# Reading side-chain changes in a nanobody against YlxQ

The starting design is a 119-residue nanobody with no reliably placed position on its target, the putative ribosomal protein YlxQ from Clostridia. Every structure and effect described here is computed, and no binding has been measured.

Target sequence: MNNMKNIYSLLGISQKAGKVVSGETKTEWAVRRGKVNLVIIAADSSENTIKKFITLCQNYNVEYRVFGEKDKIGHSIGKNRRAVIAISDPNLTKVIIAKIDSKQFC

Starting nanobody: QVQLQESGGGLVQAGGSLRLSCAASGSRFIINGTGWYRQAPGKLRELVAAIFGGDRTDYADSVKGRFTISRDNAKNTVYLQMNSLKAEDTAVYYCNAFAYVNGRLYSYWGQGTQVTVSS

In silico complex, binder last:
């Protein structure tokens, strides 16, 4: 039932709750400091960016998903294009992951 | 484009074990999730196990505790360890992966590998 629009709405809710870190530099530091539960990497990001953040998340044992588009991610949180954001809330992480994953194996 | 190759199927006695492999190859792809499906003769294809980024896993109730899905990211290979096999596990097992290619998400399937469990 839910579509991509519902996932972007959850990102917006997360931002309003103060639970989003956005941008490559800020997200990298938040991962290294253990401050985030989920990294979202836009699917239209450069290959180098995607590989960098997948490797970073694997090394720090942080959950990640490749999802969405830079423009739509940025818009959902009231910002310009964002290749990378992170969620700093375990409960929002669980809900967002469930919605992303349900789209892949219906 | 992405190609998936399953291996590790065969004939095994009930109570035995098999390990299936699904190796992904191709150029410029990023796998977002991989699943194993199975289809027995006369039955619908069913999801058996799935693994996502961050190694989150999901299992069908009928295989929980007996099957384990895992991933080797360096090899782009996903494994299905099948223990305590039963006759009802007999099926063709298919690997399915969702991969980003040029910023778009595509679904890819392998050709399948036969698993036969004799009683």
């Amino acid at each position: 039932m839910n579509n991509m629009k519902n996932i972007y709405s959850l990102l917006g809710i997360s931002q309003k709750a103060g639970k989003v870190v956005s941008g490559e530099t800020k997200t990298e530091w938040a991962v290294r400091r253990g401050k985030v539960n989920l990294v979202i990497i836009a699917a239209d990001s450069s290959e180098n960016t995607i590989k960098k953040f997948i490797t970073l998340c694997q090394n720090y044992n942080v959950e990640y998903r490749v999802f969405g588009e830079k423009d739509k991610i940025g818009h959902s949180i009231g910002k310009n294009r964002r290749a990378v954001i992170a969620i700093s809330d375990p409960n929002l992480t669980k809900v967002i992951i469930a919605k992303i994953d349900s789209k892949q194996f219906c | 484009q992405v190609q998936l190759q399953e291996s590790g199927g065969g004939l095994v006695q009930a109570g035995g074990s098999l390990r299936l492999s699904c190796a992904a190859s191709g150029s410029r792809f990023i796998i977002n999730g991989t699943g194993w499906y199975r289809q027995a003769p006369g039955k619908l294809r069913e999801l058996v196990a799935a693994i996502f980024g961050g190694d989150r896993t999901d299992y069908a109730d009928s295989v929980k505790g007996r099957f384990t899905i895992s991933r080797d990211n360096a090899k782009n290979t996903v494994y299905l360890q099948m223990n305590s096999l039963k006759a009802e596990d007999t099926a063709v097992y298919y690997c399915n992966a969702f991969a980003y290619v040029n910023g778009r998400l595509y679904s890819y399937w392998g050709q399948g590998t036969q698993v036969t469990v004799s009683s």

Residues are numbered sequentially along each chain, without an antibody numbering scheme. All replacements are in the nanobody, and each variant is compared with the current lead, initially the starting design.

## 1. N32→E/T34→A/F52→E

N32 and T34 in CDR1 and F52 in CDR2 have no defined partners. What follows from adding two acids and trimming the threonine?

Prediction: The variant is a poorer predicted binder. Its placement remains uncertain, so no contact explains the decline.

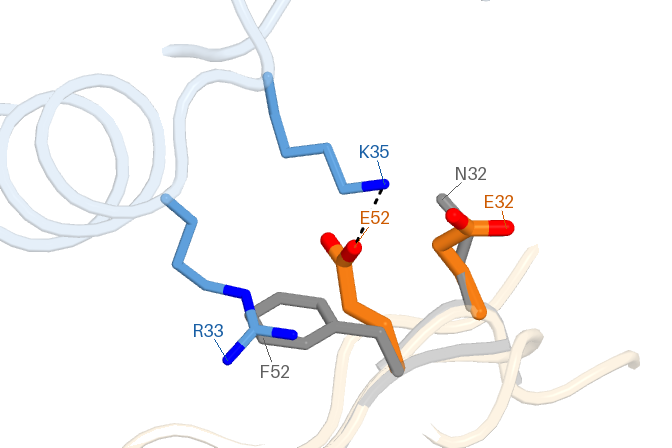
F52→E and N32→E near target R33 and K35, with the old binder laid onto the new pose; old side chains are gray, new ones orange and target residues blue. Throughout, dashed lines are the polar contacts of just the one model drawn; the text goes by what most predictions agree on, which may be fewer bonds.

## 2. R56→S/F98→L/R104→I

R56 in CDR2 and F98 and R104 in CDR3 also lack known contacts. How does the design fare without two positive charges and a ring?

Prediction: Predicted affinity falls. The nanobody still finds no definite site, leaving the cause open.

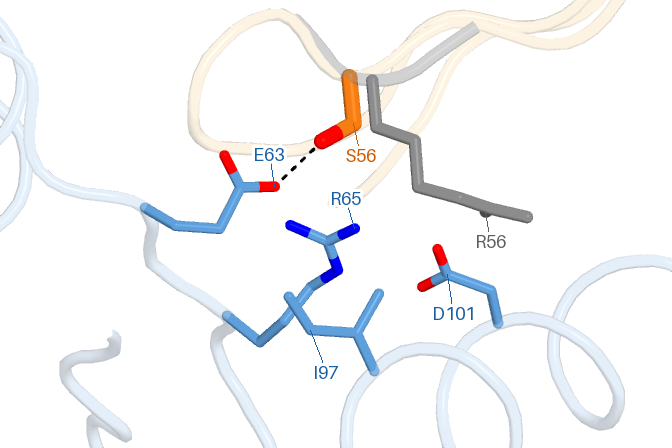
R56→S with target E63, R65, I97 and D101.

## 3. R28→F/A50→P/Y100→R

These positions lie in CDR1, CDR2 and CDR3 respectively, none with an established partner. What does changing all three loops do?

Prediction: The combination is predicted to weaken binding, again without a trustworthy pose. Proline may strain the backbone at position 50, but nothing isolates its effect.

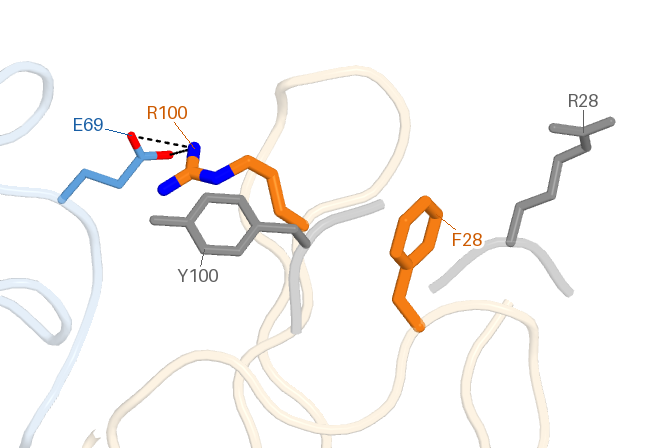
Y100→R and R28→F with target E69, the old binder laid onto the new pose.

## 4. F52→S/G54→S/R56→L

Here CDR2, with no settled contacts, gives up a ring, a flexible glycine and a charge. Which way does the interaction move?

Prediction: The modelled interaction gets weaker. Docking stays too uncertain to suggest why.

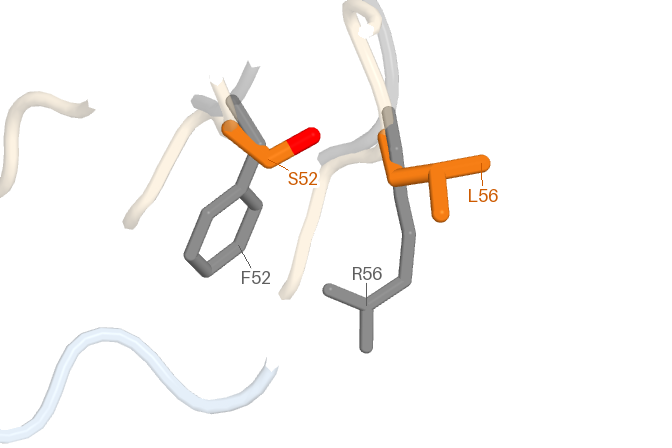
F52→S and R56→L, the old binder laid onto the new pose, with no target residue close enough to draw.

## 5. R28→N/G33→S/F98→K

R28 and G33 in CDR1 and F98 in CDR3 have no assigned partners. What happens when each becomes a hydrogen-bonding residue of a different size?

Prediction: Predicted affinity rises sharply, and a well-defined pose appears. S33 hydrogen-bonds to target Q104 and rests against target F105. K98 lies along both and bonds to the Q104 backbone, while N28 grazes target E47. Engaging the target's C-terminal loop probably anchors the nanobody, although no single replacement can take the credit. This variant becomes the current lead.

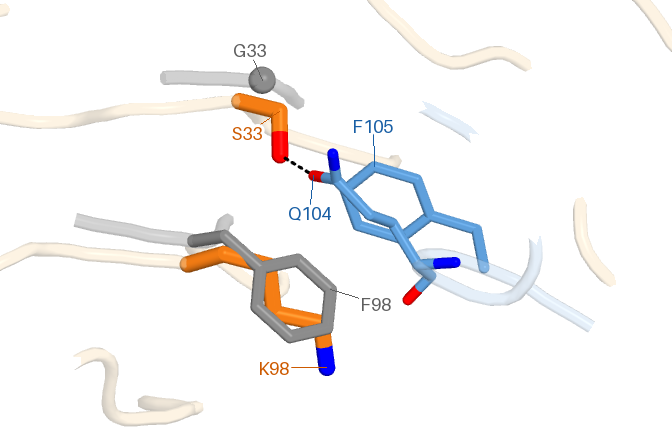
F98→K and G33→S with target Q104 and F105.

## 6. K98→Y

K98 in CDR3 contacts target Q104 and F105 and bonds to the Q104 backbone. How does an aromatic ring compare?

Prediction: The replacement is predicted to be tolerated, with little net change, and the lead keeps lysine. Y98 touches both residues without the bond. Binder N32 gains a hydrogen bond to target Q104, while binder F52 leaves Q104 and framework Y37 loses its bond to the target C106 backbone. The gains and losses appear to balance.

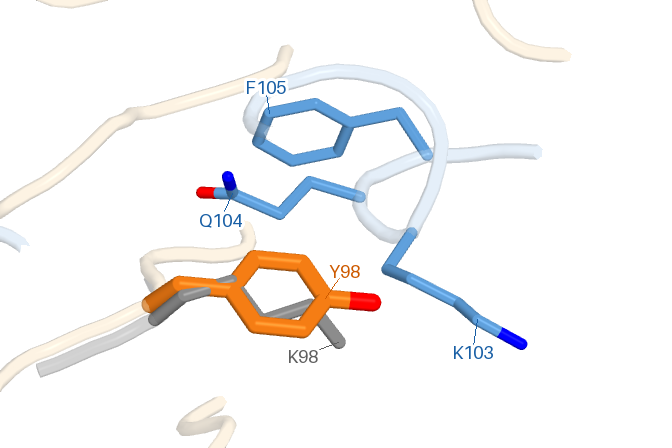
K98→Y with target K103, Q104 and F105.

## 7. I30→P/G35→D/R56→N

In CDR1, I30 leans on target I50 and G35 skims target F105. R56 in CDR2 forms a salt bridge with target D101, close to the like-charged target R65. What is the combined effect?

Prediction: The set is predicted to be severely damaging, and the defined pose disappears. Losing the salt bridge, disturbing a hydrophobic contact and putting an acid beside the F105 ring could each contribute.

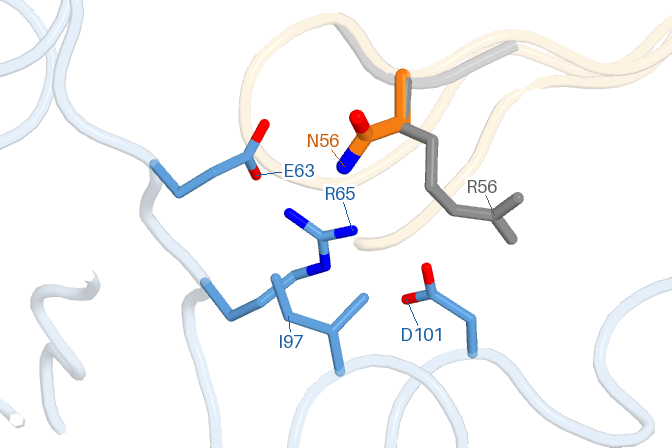
R56→N with target E63, R65, I97 and D101, the variant laid onto the earlier design's pose.

## 8. S33→P

S33 in CDR1 bonds to target Q104 and touches F105. What happens with proline, which has no hydroxyl?

Prediction: Predicted affinity holds about level, and serine stays in the lead. P33 nestles against both target residues, and the pose shifts. Binder F29 now meets target K51 and I54, and binder I31 also reaches I54. Meanwhile, binder I30 leaves target I50, and binder Y37 and K98 lose their bonds to the target backbone. The new packing plausibly compensates for the lost hydrogen bonds.

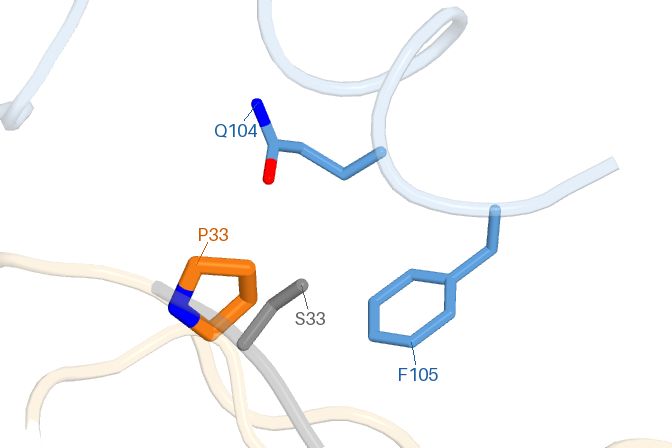
S33→P with target Q104 and F105.

## 9. D55→N

D55 in CDR2 makes no lasting contact with the target. Does neutralizing it matter?

Prediction: The change is predicted to strengthen binding, and it joins the current lead. N55 only brushes target E63, but neighbouring binder G54 gains a backbone-to-backbone hydrogen bond with target Y64. Removing a negative charge near E63 probably eases repulsion and lets CDR2 approach that strand.

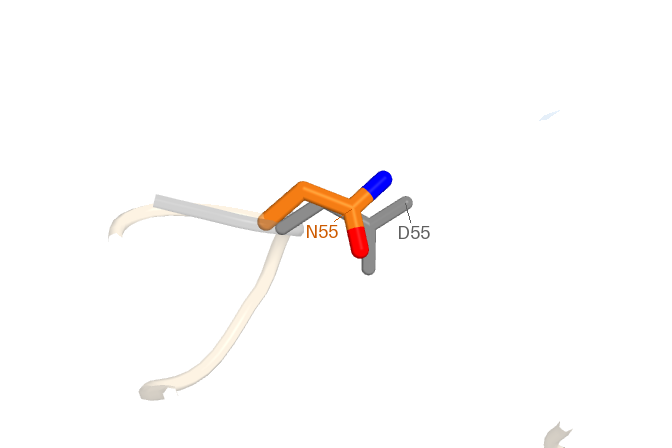
D55→N, with no target residue close enough to draw.

## 10. T34→I/R56→T/Y100→I

T34 in CDR1 lightly touches target F105, R56 in CDR2 pairs with target D101, and Y100 in CDR3 covers target A43 and V66. How do three β-branched replacements perform?

Prediction: The modelled interaction gets weaker, so none is kept. I34 remains marginal, T56 trades the salt bridge for hydrogen bonds to target E63 and R65, and I100 retains only V66. Binder G54 loses its bond to target Y64. New contacts from binder I30 to target E47 and binder N96 to target F105 apparently cannot offset these losses.

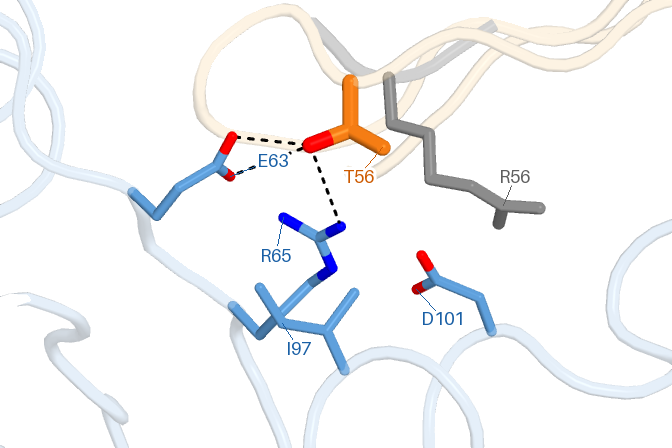
R56→T with target E63, R65, I97 and D101.

## 11. N32→F/S33→T/G53→E

In CDR1, N32 grazes target V66 and Q104, while S33 engages target Q104 and F105. The backbone of G53 in CDR2 bonds to target R65. What does enlarging all three do?

Prediction: The variant is a far poorer predicted binder, with no dependable placement. Although glutamate could in principle pair with R65, added bulk may crowd the close approach that glycine allows. The CDR1 replacements could equally be responsible.

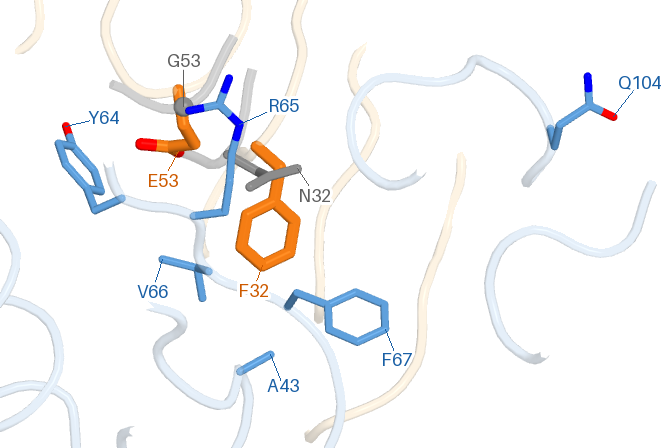
G53→E and N32→F with target A43, Y64, R65, V66, F67 and Q104.

## 12. N32→L/F52→L/K98→I

N32 in CDR1 sits at the edge of target V66 and Q104. F52 in CDR2 lies against target D101, Q104 and F105, and K98 in CDR3 against F105. How do aliphatic side chains fare here?

Prediction: Predicted affinity falls steeply, and the pose becomes uncertain. Leucine and isoleucine may cover the region around F105 less well than a broad ring and a long lysine, though the three effects cannot be separated.

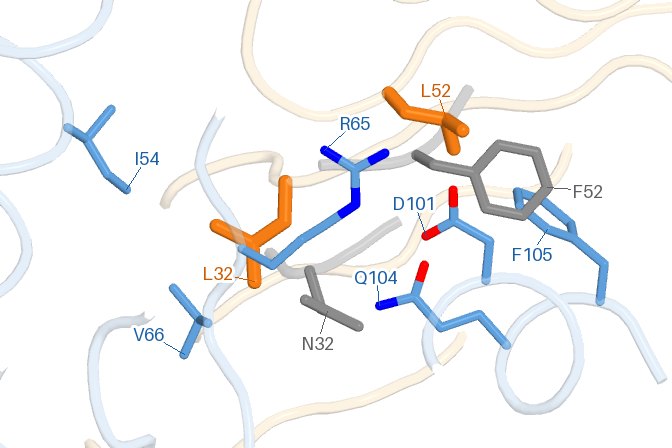
F52→L and N32→L with target I54, R65, V66, D101, Q104 and F105.

## 13. N28→F/G54→A/Y100→E

N28 in CDR1 skims target E47, G54 in CDR2 bonds to the target Y64 backbone, and Y100 in CDR3 rests on target A43 and V66. What results from replacing them together?

Prediction: The modelled interaction gets much weaker. F28 stays peripheral, A54 touches target E63 and Y64 with its backbone bonded to E63, and E100 moves to target F67. Binder N32 and L105 gain contacts, but binder G53 and Y37 lose their bonds to target R65 and C106, and binder I30 leaves target K51. An acid probably suits the nonpolar A43 and V66 patch poorly, and alanine may displace CDR2.

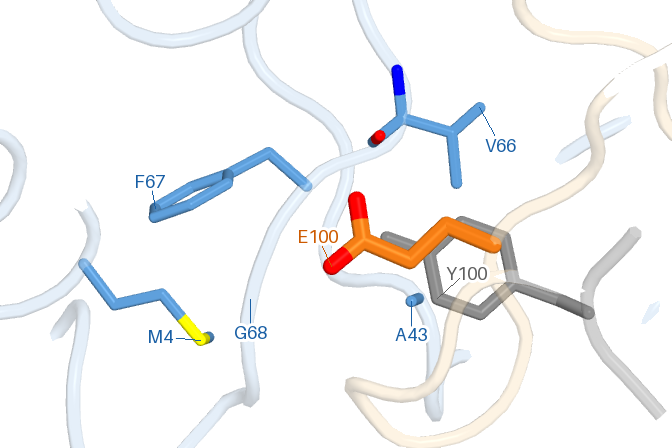
Y100→E with target M4, A43, V66, F67 and G68.

## 14. S33→N/G53→Y/G54→A

S33 in CDR1 contacts target Q104 and F105, while the CDR2 glycines bond through their backbones to target R65 and Y64. What is the effect of larger residues?

Prediction: The replacements are predicted to weaken binding greatly, and no reliable pose remains. Glycine permits tight turns and close backbone approaches, which tyrosine and alanine may obstruct. N33 might also crowd the interface.

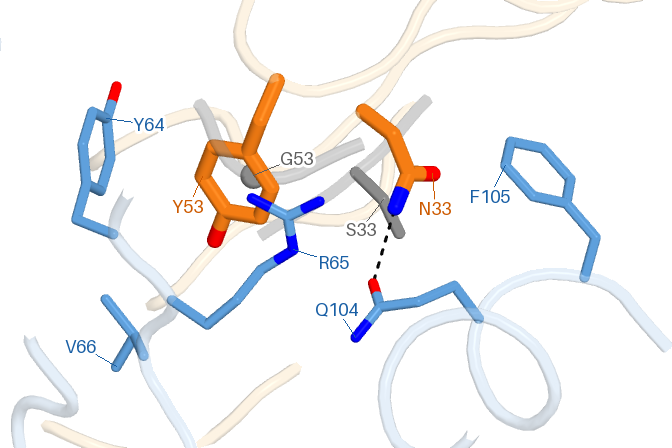
G53→Y and S33→N with target Y64, R65, V66, Q104 and F105.

## 15. N32→L/K98→Y/L105→V

N32 in CDR1 has only glancing contact with target V66 and Q104. In CDR3, K98 touches target F105 and L105 has no steady partner. How does this combination compare with the lead?

Prediction: It is predicted to be highly advantageous and becomes the current lead. L32 settles against target V66, and V105 brushes target A43 and V66. Y98 contacts target Q104 and F105 and bonds to the F105 backbone, as does binder Y37, which releases target C106. Binder N96 reaches target F105, and binder Y100 bonds to the target S45 backbone. Binder F52 and G54 lose their links to target Q104 and Y64.

Better burial of V66 and F105 is a likely explanation. Context seems to matter, since Y98 alone was neutral in an earlier lead and L32 also appeared in variant 12.

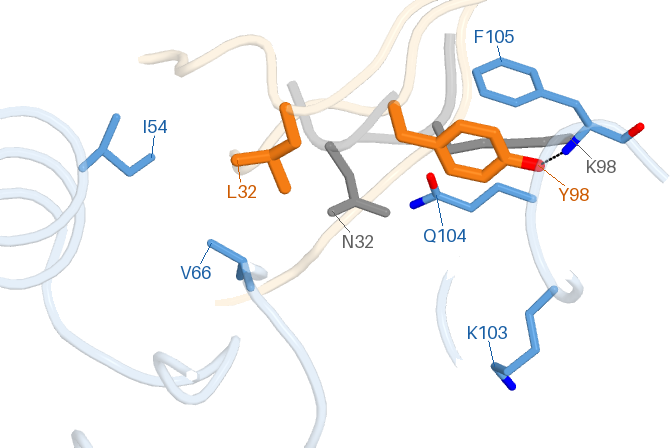
K98→Y and N32→L with target I54, V66, K103, Q104 and F105.

## 16. G35→Y

G35 in CDR1 just reaches target F105. What does an aromatic side chain do here?

Prediction: Predicted affinity falls sharply, and glycine is retained. Y35 merely grazes target Q104 and F105, while binder S33 and Y37 lose contact with F105, including Y37's hydrogen bond. The ring probably takes up space that F105 needs.

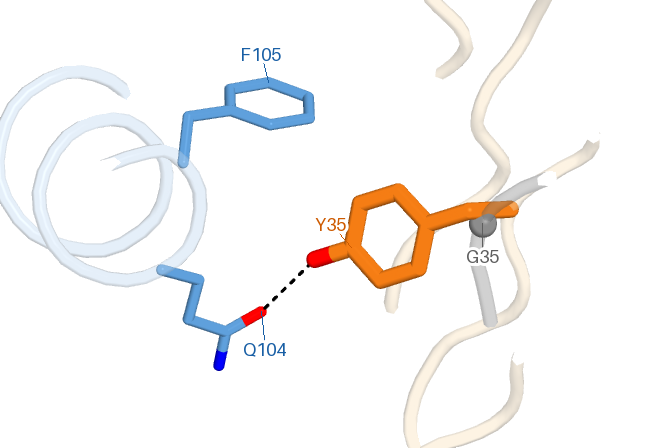
G35→Y with target Q104 and F105.

## What the predictions favor

Variant 15 is the best design, a far better predicted binder than the start, with a confidently modelled interface. It carries R28→N/N32→L/G33→S/D55→N/F98→Y/L105→V.

Final nanobody: QVQLQESGGGLVQAGGSLRLSCAASGSNFIILSTGWYRQAPGKLRELVAAIFGGNRTDYADSVKGRFTISRDNAKNTVYLQMNSLKAEDTAVYYCNAYAYVNGRVYSYWGQGTQVTVSS

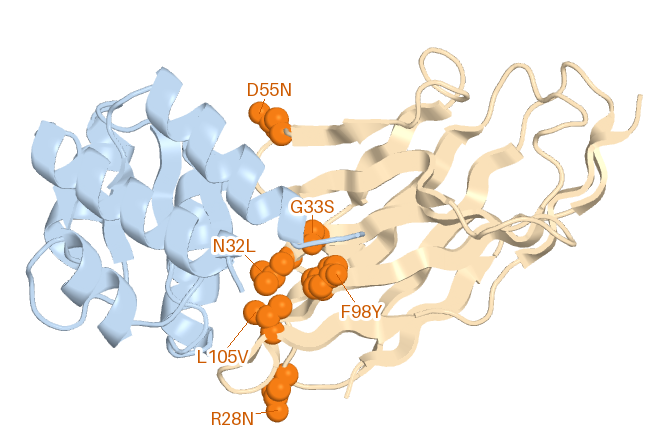
The whole final complex, with the target pale blue, the binder pale orange and side chains that differ from the start as orange spheres.

The predictions favor enclosing target F105 with binder S33, Y37, L47, A50, F52, N96 and Y98. Both tyrosines bond to its backbone, and glycine at binder position 35 appears to leave it room. Position 33 accepts serine, which bonds to target Q104, or proline.

Around this centre, the favored design uses hydrophobic L32 against target V66 and I30 against target I50 and K51. Its Y100 lies against target E47 and I50 and bonds to the S45 and E47 backbones. In CDR2, R56 supplies a positive partner for target D101, G53 bonds to target R65, and neutral N55 is preferred to aspartate near target E63.

The clearest things to avoid are bulk at binder position 35 and an acid at 55. Enlarging G53 or G54, or giving up F52, R56 or Y100, also looks unfavorable, though that evidence comes only from combined replacements.